Designing a minibinder for a protein-tyrosine-phosphatase

The target is a protein-tyrosine-phosphatase from Anaerolinea thermolimosa.

Target sequence: MRKSILFVCTGNICRSPMAEFIMKHLANHAGMKDELTISSAATSSWEVGEPIHPGTRRVLKKNNIPFDPQKRARQITPQDYQAYDHILVMDEYNLNSMPRSPKIEKLSRYGPPGIPEDIPDPYYTGNFDEVYEYIFASCVGFLKALEKHPKDGGDQ

Starting binder sequence: QSERARIGYRILRLLFQRLKDSEEAVHAIADLTSYDFTNAEEYEAFIAEAKRIFGPEVVDEIERRAR

The two are predicted to dock like this:
Amino acid sequence: MRKSILFVCTGNICRSPMAEFIMKHLANHAGMKDELTISSAATSSWEVGEPIHPGTRRVLKKNNIPFDPQKRARQITPQDYQAYDHILVMDEYNLNSMPRSPKIEKLSRYGPPGIPEDIPDPYYTGNFDEVYEYIFASCVGFLKALEKHPKDGGDQ
Amino acid sequence: QSERARIGYRILRLLFQRLKDSEEAVHAIADLTSYDFTNAEEYEAFIAEAKRIFGPEVVDEIERRAR
């Protein structure tokens, strides 16, 4: 049974598309491509329709992570809350703008100790390489969690 | 954010970049995420385990690049 994962940040141009394409790449290399559905969305409508931020494109290219150059920012919908098994947000601001649900948790929870609880927004800091390191490590940890509990979508 | 932890995250990324189509290697990288890179003893354990999996020469090179 397929697991569905939605990465969420404020604008869906920097952090959540970065996480989406990193996770797709990891899943492919782990032999899980057909087992996962992976997407990303924004909490706000401010960037809807915009392409992936150039800083995010740069770090994905630098790290040999393929991505869809036609991906456009979209806002999370009511249907997304029902459709996705895991909704992984970047910071407390994202979390506080969303309903309470056991599906919704910070991506950083899955990273090694020392990952900031709130992944910084590189739109404001400019530091896309630092954010890549945090998101990559956290996605690797999340992949590990999925493999340990492959039946969580069913009986457990 | 500690300097040791930042180096640890870079090492994970660089190890992954060395891997090309290896499912076992992705899982090995995932296992390394359990170490606390902010703790000196755990960081050294992380390095030792990485060397056991990937070889000391590879890890030494990557650690130099990560610093």

Every structure and binding outcome here is a computer prediction, and none comes from an experiment.

1. What happens when alanine 30, in the binder's second helix, is swapped to valine? Predicted binding is reduced relative to the starting design. Ala30 rests against the target's Lys144, while the valine design cannot be placed reliably on the target. Valine is bulkier and less suited to a helix, so either crowding or helix strain could be responsible.

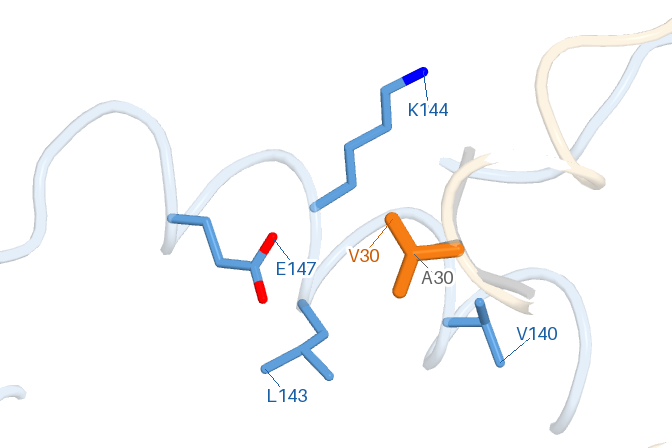
Alanine 30 to valine, with the old side chain in gray, the new one in orange, and target residues Val140, Leu143, Lys144 and Glu147 in blue. Here and below, any dashes link polar atoms that lie close in one sampled model; the text goes by what most predictions agree on, which may be fewer bonds.

2. How does the binder fare with aspartate 36 to isoleucine, in the loop after its second helix? The swap greatly reduces predicted binding. Asp36 lies against the target's Pro113, and with isoleucine no dependable complex emerges. A hydrophobic side chain might seem a good partner for proline, but aspartate often stabilizes turns, and that role may matter more here.

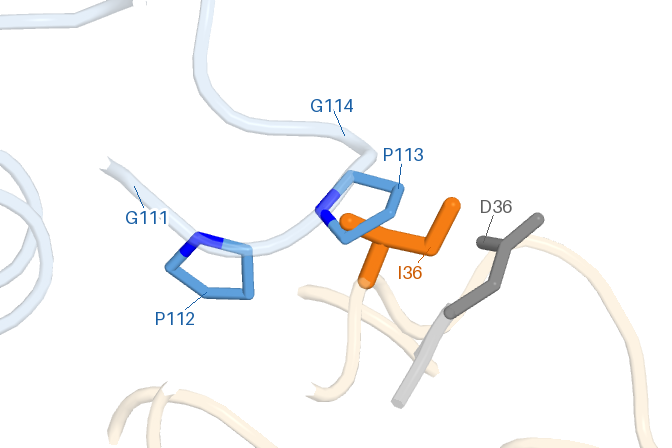
Aspartate 36 to isoleucine, laid onto the earlier design's pose, with target residues Gly111, Pro112, Pro113 and Gly114.

3. What does tyrosine 35 to leucine do in the same binder loop? Predicted binding is sharply reduced. Tyr35 only grazes the target's Pro112 and Pro113, and the leucine design's position is uncertain. Such light contact does not explain the loss, though the ring may help shape the binder's own loop.

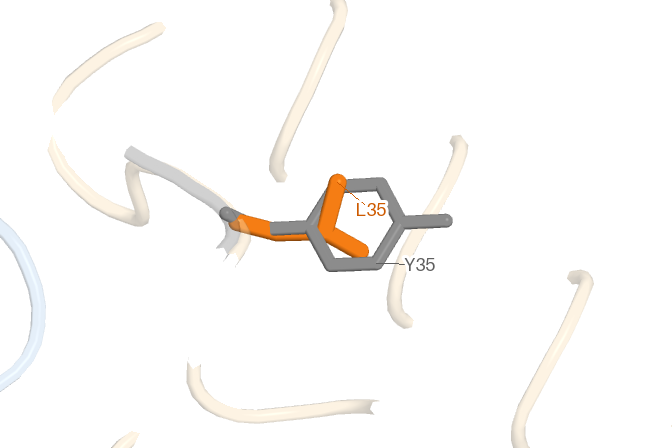
Tyrosine 35 to leucine, with no target residue close enough to be drawn.

4. What comes of changing the binder's aspartate 36 to leucine? The result is a large reduction in predicted binding, with no trustworthy model of what replaces the contact with the target's Pro113. Two differently branched hydrophobic residues fare alike, which suggests that the loop depends on aspartate's polarity or backbone preferences.

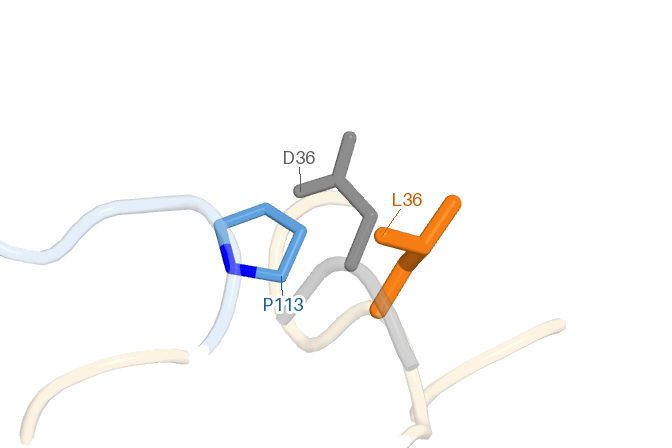
Aspartate 36 to leucine, beside the target's Pro113.

5. How does alanine 30 to lysine play out in the binder's second helix? It reduces predicted binding, and the arrangement of the complex becomes doubtful. Where alanine meets the target's Lys144, a second lysine could bring charge repulsion. Since neutral valine also loses ground, limited room is the simpler inference for both swaps.

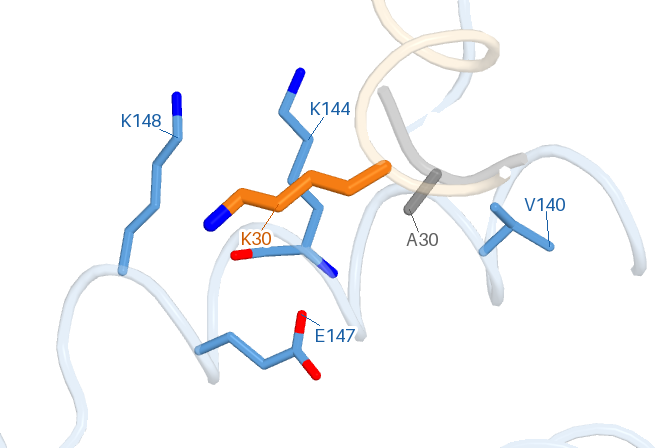
Alanine 30 to lysine, laid onto the earlier design's pose, with target residues Val140, Lys144, Glu147 and Lys148.

6. What is the effect of glutamine 1 to histidine, at the binder's amino terminus? Predicted binding is essentially unchanged. Gln1 brushes the target's Tyr134, and histidine finds no lasting partner. A chain end is often mobile, so there may be little to lose in this design. Glutamine stays.

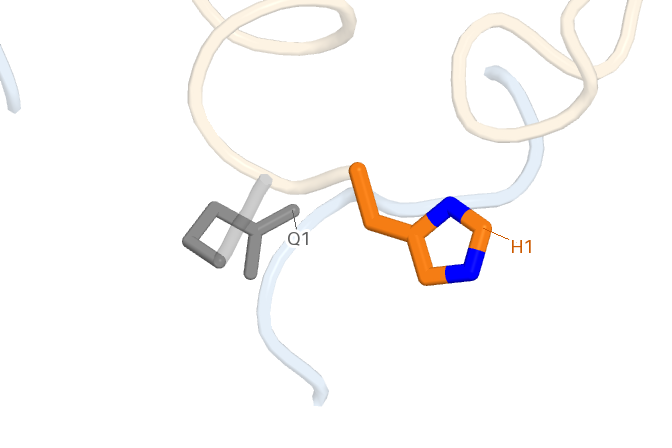
Glutamine 1 to histidine, with the old binder laid onto the new pose and no target residue near enough to draw.

7. What follows from arginine 10 to glutamate, in the binder's first helix? Predicted binding is strongly reduced. Arg10 makes only glancing contact with the target's Glu133, but charges act at a distance, and the swap probably turns attraction into repulsion. The glutamate design yields no reliable complex in which to check this.

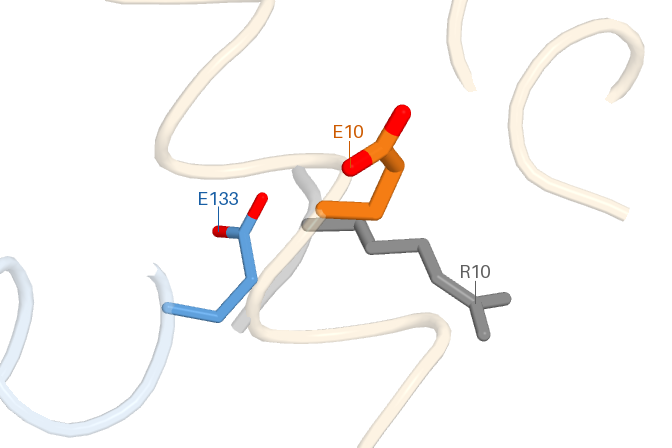
Arginine 10 to glutamate, with the target's Glu133.

8. How does the binder respond to phenylalanine 16 to arginine, also in its first helix? Its predicted binding is greatly reduced. Phe16 nestles among the target's His25, Leu26 and Phe136, whereas the arginine design has no clear seat on the target. This largely nonpolar patch probably suits a ring much better than a charged group that must shed water to enter.

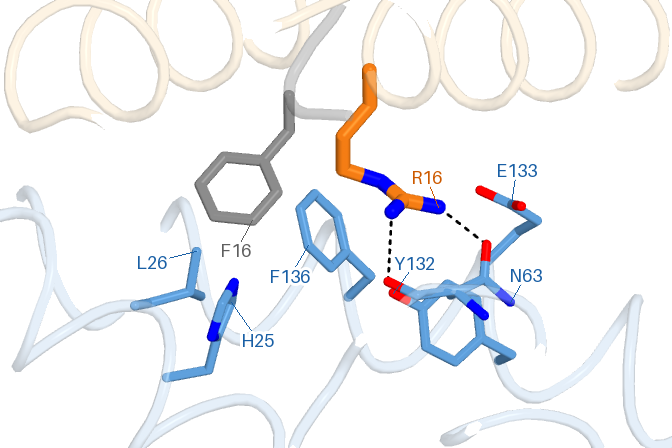
Phenylalanine 16 to arginine, among target residues including His25, Leu26, Glu133 and Phe136.

9. What about swapping the binder's arginine 10 to tyrosine? Predicted binding is reduced, and the new contacts cannot be established. Tyrosine removes the positive charge near the target's Glu133 without adding a negative one. The loss is smaller than with glutamate, as would be expected if charge matters at this position.

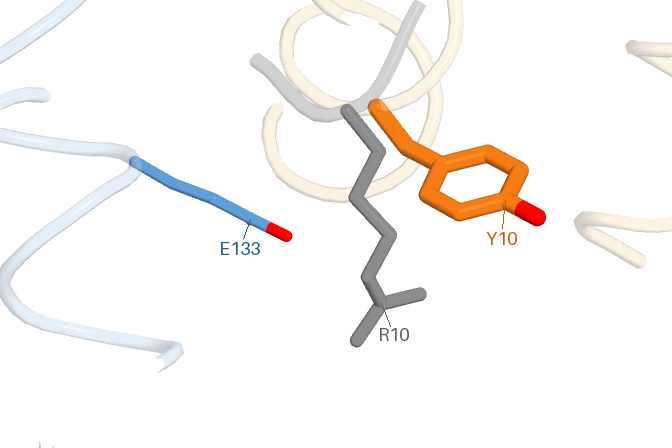
Arginine 10 to tyrosine, with the target's Glu133.

10. Where does phenylalanine 16 to histidine leave the binder? It leaves predicted binding much reduced, with no convincing fit to the target. Histidine keeps a ring at the position facing the target's His25, Leu26 and Phe136, but that ring is smaller and more polar. Together with the arginine design, this points to a need for hydrophobic bulk.

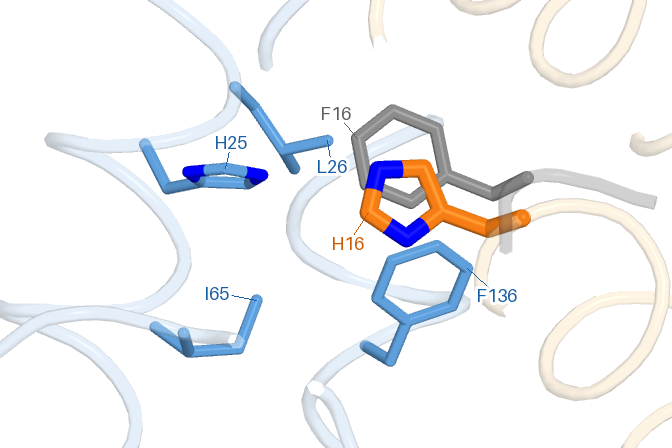
Phenylalanine 16 to histidine, with target residues His25, Leu26, Ile65 and Phe136.

11. What does leucine 12 to glutamine do in the binder's first helix? Predicted binding is heavily reduced, so the starting design remains the running best. Leu12 lightly contacts the target's Phe136 and Ala137, and the glutamine design's placement is unresolved. A polar amide may be costly beside these nonpolar residues, or it may disturb the binder's own core.

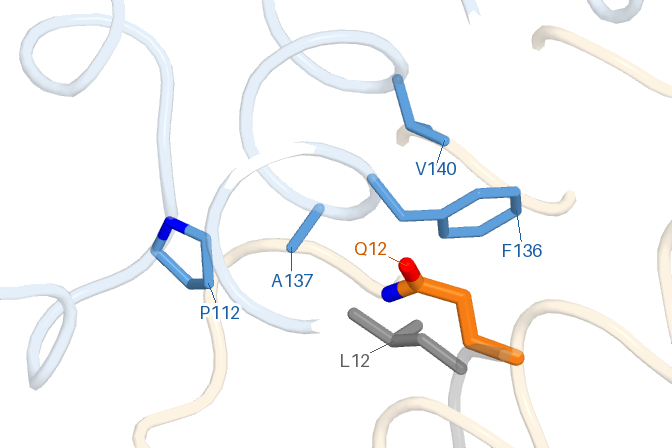
Leucine 12 to glutamine, with target residues Pro112, Phe136, Ala137 and Val140.

12. What happens with isoleucine 29 to leucine, in the binder's second helix? Predicted binding is greatly improved, and this design becomes the running best. Ile29 sits against the target's Val140, which leucine only skims. Elsewhere, the binder's Thr33 gains contact with the target's Gly141, while the binder's Tyr9 loses a hydrogen bond to the backbone of the target's Pro113. The direct contact does not explain the gain. Leucine favors helices more than isoleucine does, and its shape may let this helix settle better on the target.

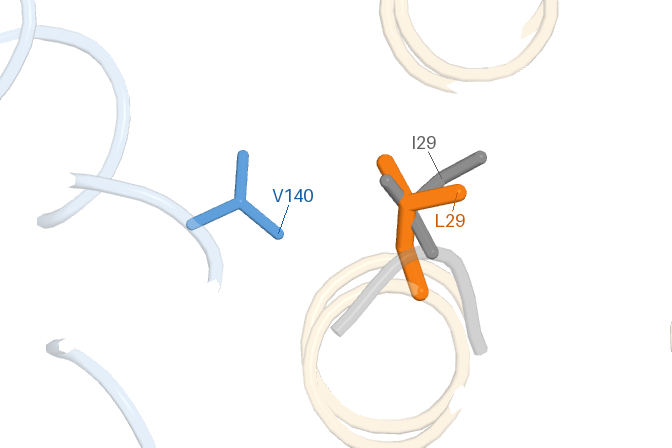
Isoleucine 29 to leucine, beside the target's Val140.

13. With Leu29 in the binder, how does aspartate 21 to methionine fare in the loop between the first two helices? It improves predicted binding and joins Leu29 in the running best. Asp21 scarcely reaches the target's His29, whereas methionine lies against it. A longer, flexible, sulfur-bearing side chain suits the face of a ring, which plausibly accounts for the gain.

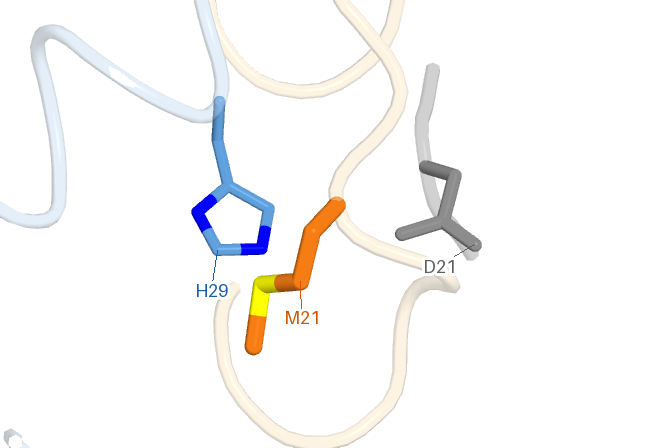
Aspartate 21 to methionine, beside the target's His29.

14. What is the effect of isoleucine 7 to threonine, in the binder's first helix? Against the running best, predicted binding is sharply reduced. Neither residue keeps a consistent contact with the target, so the interface offers no explanation. The smaller, more polar threonine may weaken the helix or its fit within the binder.

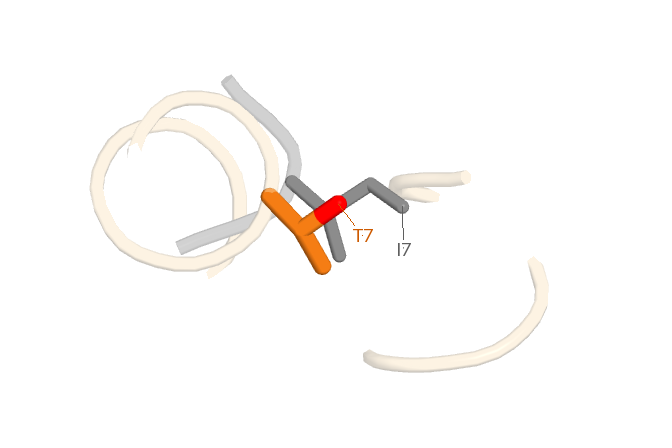
Isoleucine 7 to threonine, with no target residue close enough to appear.

15. What comes of serine 34 to glutamate, at the end of the binder's second helix? A large reduction in predicted binding follows. Ser34 just reaches the target's Pro113, while glutamate leans against the target's Lys144 without a modelled salt bridge. The binder's Tyr9 gains a hydrogen bond to the backbone of the target's Ile115, but the binder's Gln1 loses both its hydrogen bond to the target's Gly114 backbone and its contact with the target's Tyr134. The larger side chain may shift the binder unfavorably, despite the opposite charge nearby.

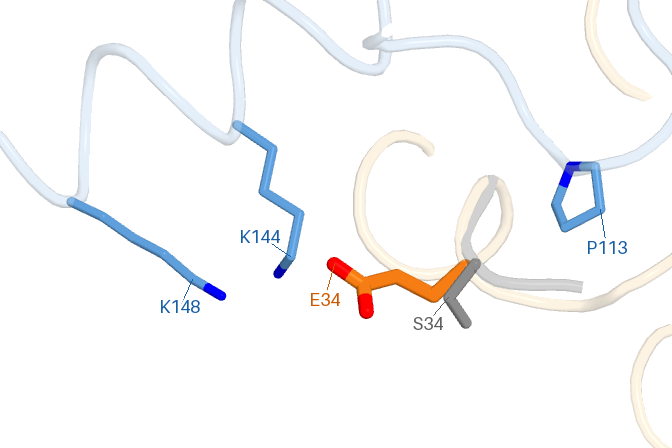
Serine 34 to glutamate, with target residues Pro113, Lys144 and Lys148.

16. How does the binder respond to leucine 29 to tryptophan? Its predicted binding is greatly reduced. Leu29 is in light contact with the target's Val140, and tryptophan gives no credible bound arrangement. The double ring is probably too big for a site sensitive even to the difference between isoleucine and leucine.

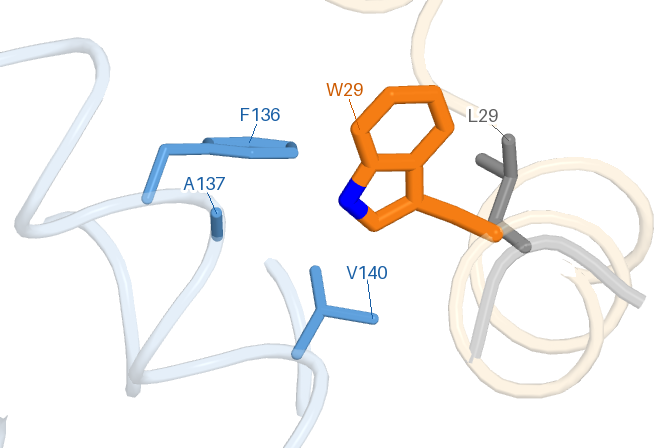
Leucine 29 to tryptophan, with target residues Phe136, Ala137 and Val140.

17. What does histidine 27 to arginine do in the binder's second helix? Predicted binding is improved, and Arg27 is carried forward with Met21 and Leu29. His27 touches and hydrogen-bonds to the target's Glu147, yet arginine has no persistent target partner. Meanwhile, the target's Lys144 gives up its salt bridge with the binder's Asp31 and gains hydrogen bonds with the binder's Thr33 and Ser34. The benefit may come from this rearrangement, or from longer-range attraction between arginine and the target's Glu147.

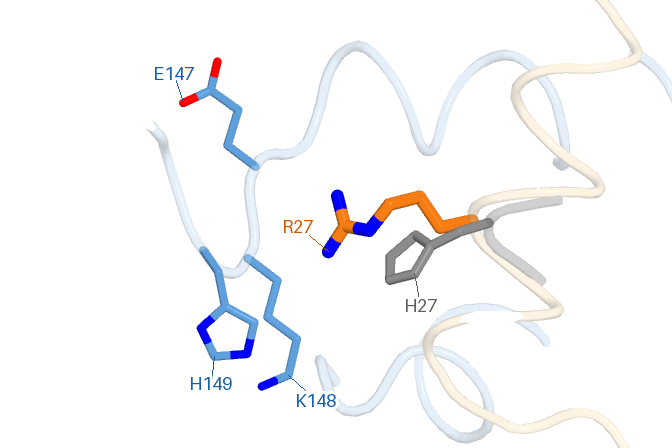
Histidine 27 to arginine, with target residues Glu147, Lys148 and His149.

18. What follows from swapping the binder's arginine 27 to alanine? Predicted binding is strongly reduced, so arginine stays. Neither side chain holds a stable target contact, but other binder residues shift. Gln1 gains a hydrogen bond to the target's Tyr134, and Met21 and Val26 gain contacts with the target's His29 and Ala30, respectively. In exchange, the binder's Phe16 parts from the target's His29, the binder's Ala30 leaves the target's Val140, and the binder's Thr33 loses its hydrogen bond to the target's Lys144. Position 27 seems to influence how the whole binder sits.

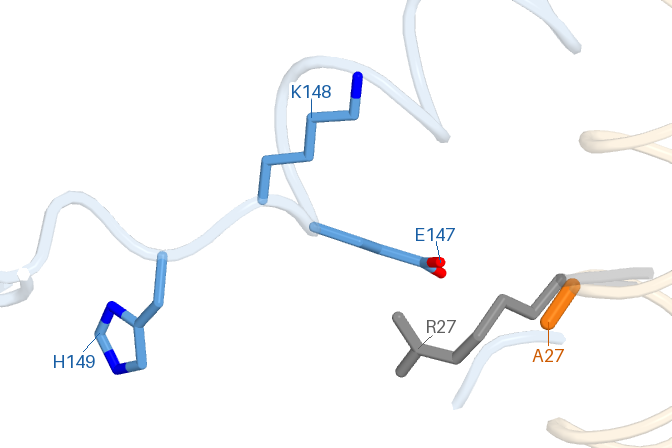
Arginine 27 to alanine, with target residues Glu147, Lys148 and His149.

The best design overall is design 17, which combines isoleucine 29 to leucine, aspartate 21 to methionine and histidine 27 to arginine. Its predicted binding is greatly improved over the start, and its interface is modelled with confidence.

Final binder sequence: QSERARIGYRILRLLFQRLKMSEEAVRALADLTSYDFTNAEEYEAFIAEAKRIFGPEVVDEIERRAR

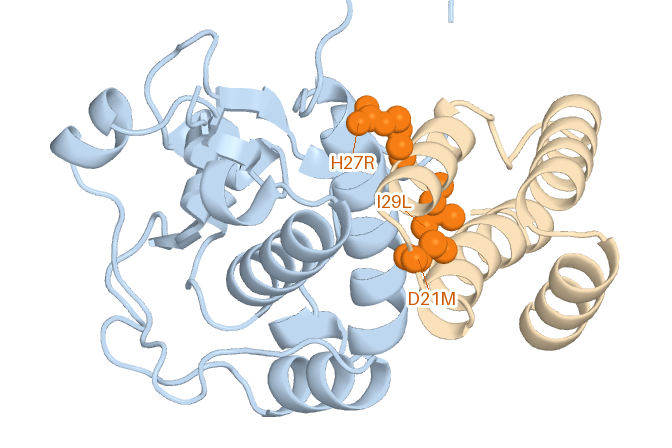
The whole final complex, with the target in pale blue, the binder in pale orange and the side chains that differ from the start as orange spheres.

What, then, does this target want from a binder? On the binder's first helix, the predictions favor hydrophobic residues beside positive charges. Phe16 fits among the target's His25, Leu26, His29 and Phe136, and Leu12 meets the target's Ala137. Arginine is preferred at position 10, probably because of the target's Glu133. Two binder residues that were never swapped also carry the modelled interface: Arg13 forms a salt bridge with that same glutamate, and Tyr9 lies against the target's Pro112, Ile115 and Tyr134.

On the second helix, the predictions favor leucine at 29 and a small alanine at 30, both against the target's Val140 in the final model. The binder's Thr33 and Ser34 offer short polar side chains near the target's Lys144. Arginine is preferred at 27 despite lacking a fixed partner. In the binder's loops, the favored residues are Tyr35, Asp36 and Met21, although methionine's contact with the target's His29 is not a steady feature of the final model.

The predictions argue against polar replacements at binder positions 7, 12 and 16, loss of the positive charge at 10, alanine at 27, extra bulk at 29 or 30, glutamate at 34, and aliphatic replacements at 35 or 36. They also favor caution with residues that make little direct contact, since several of the largest changes in predicted binding arise there.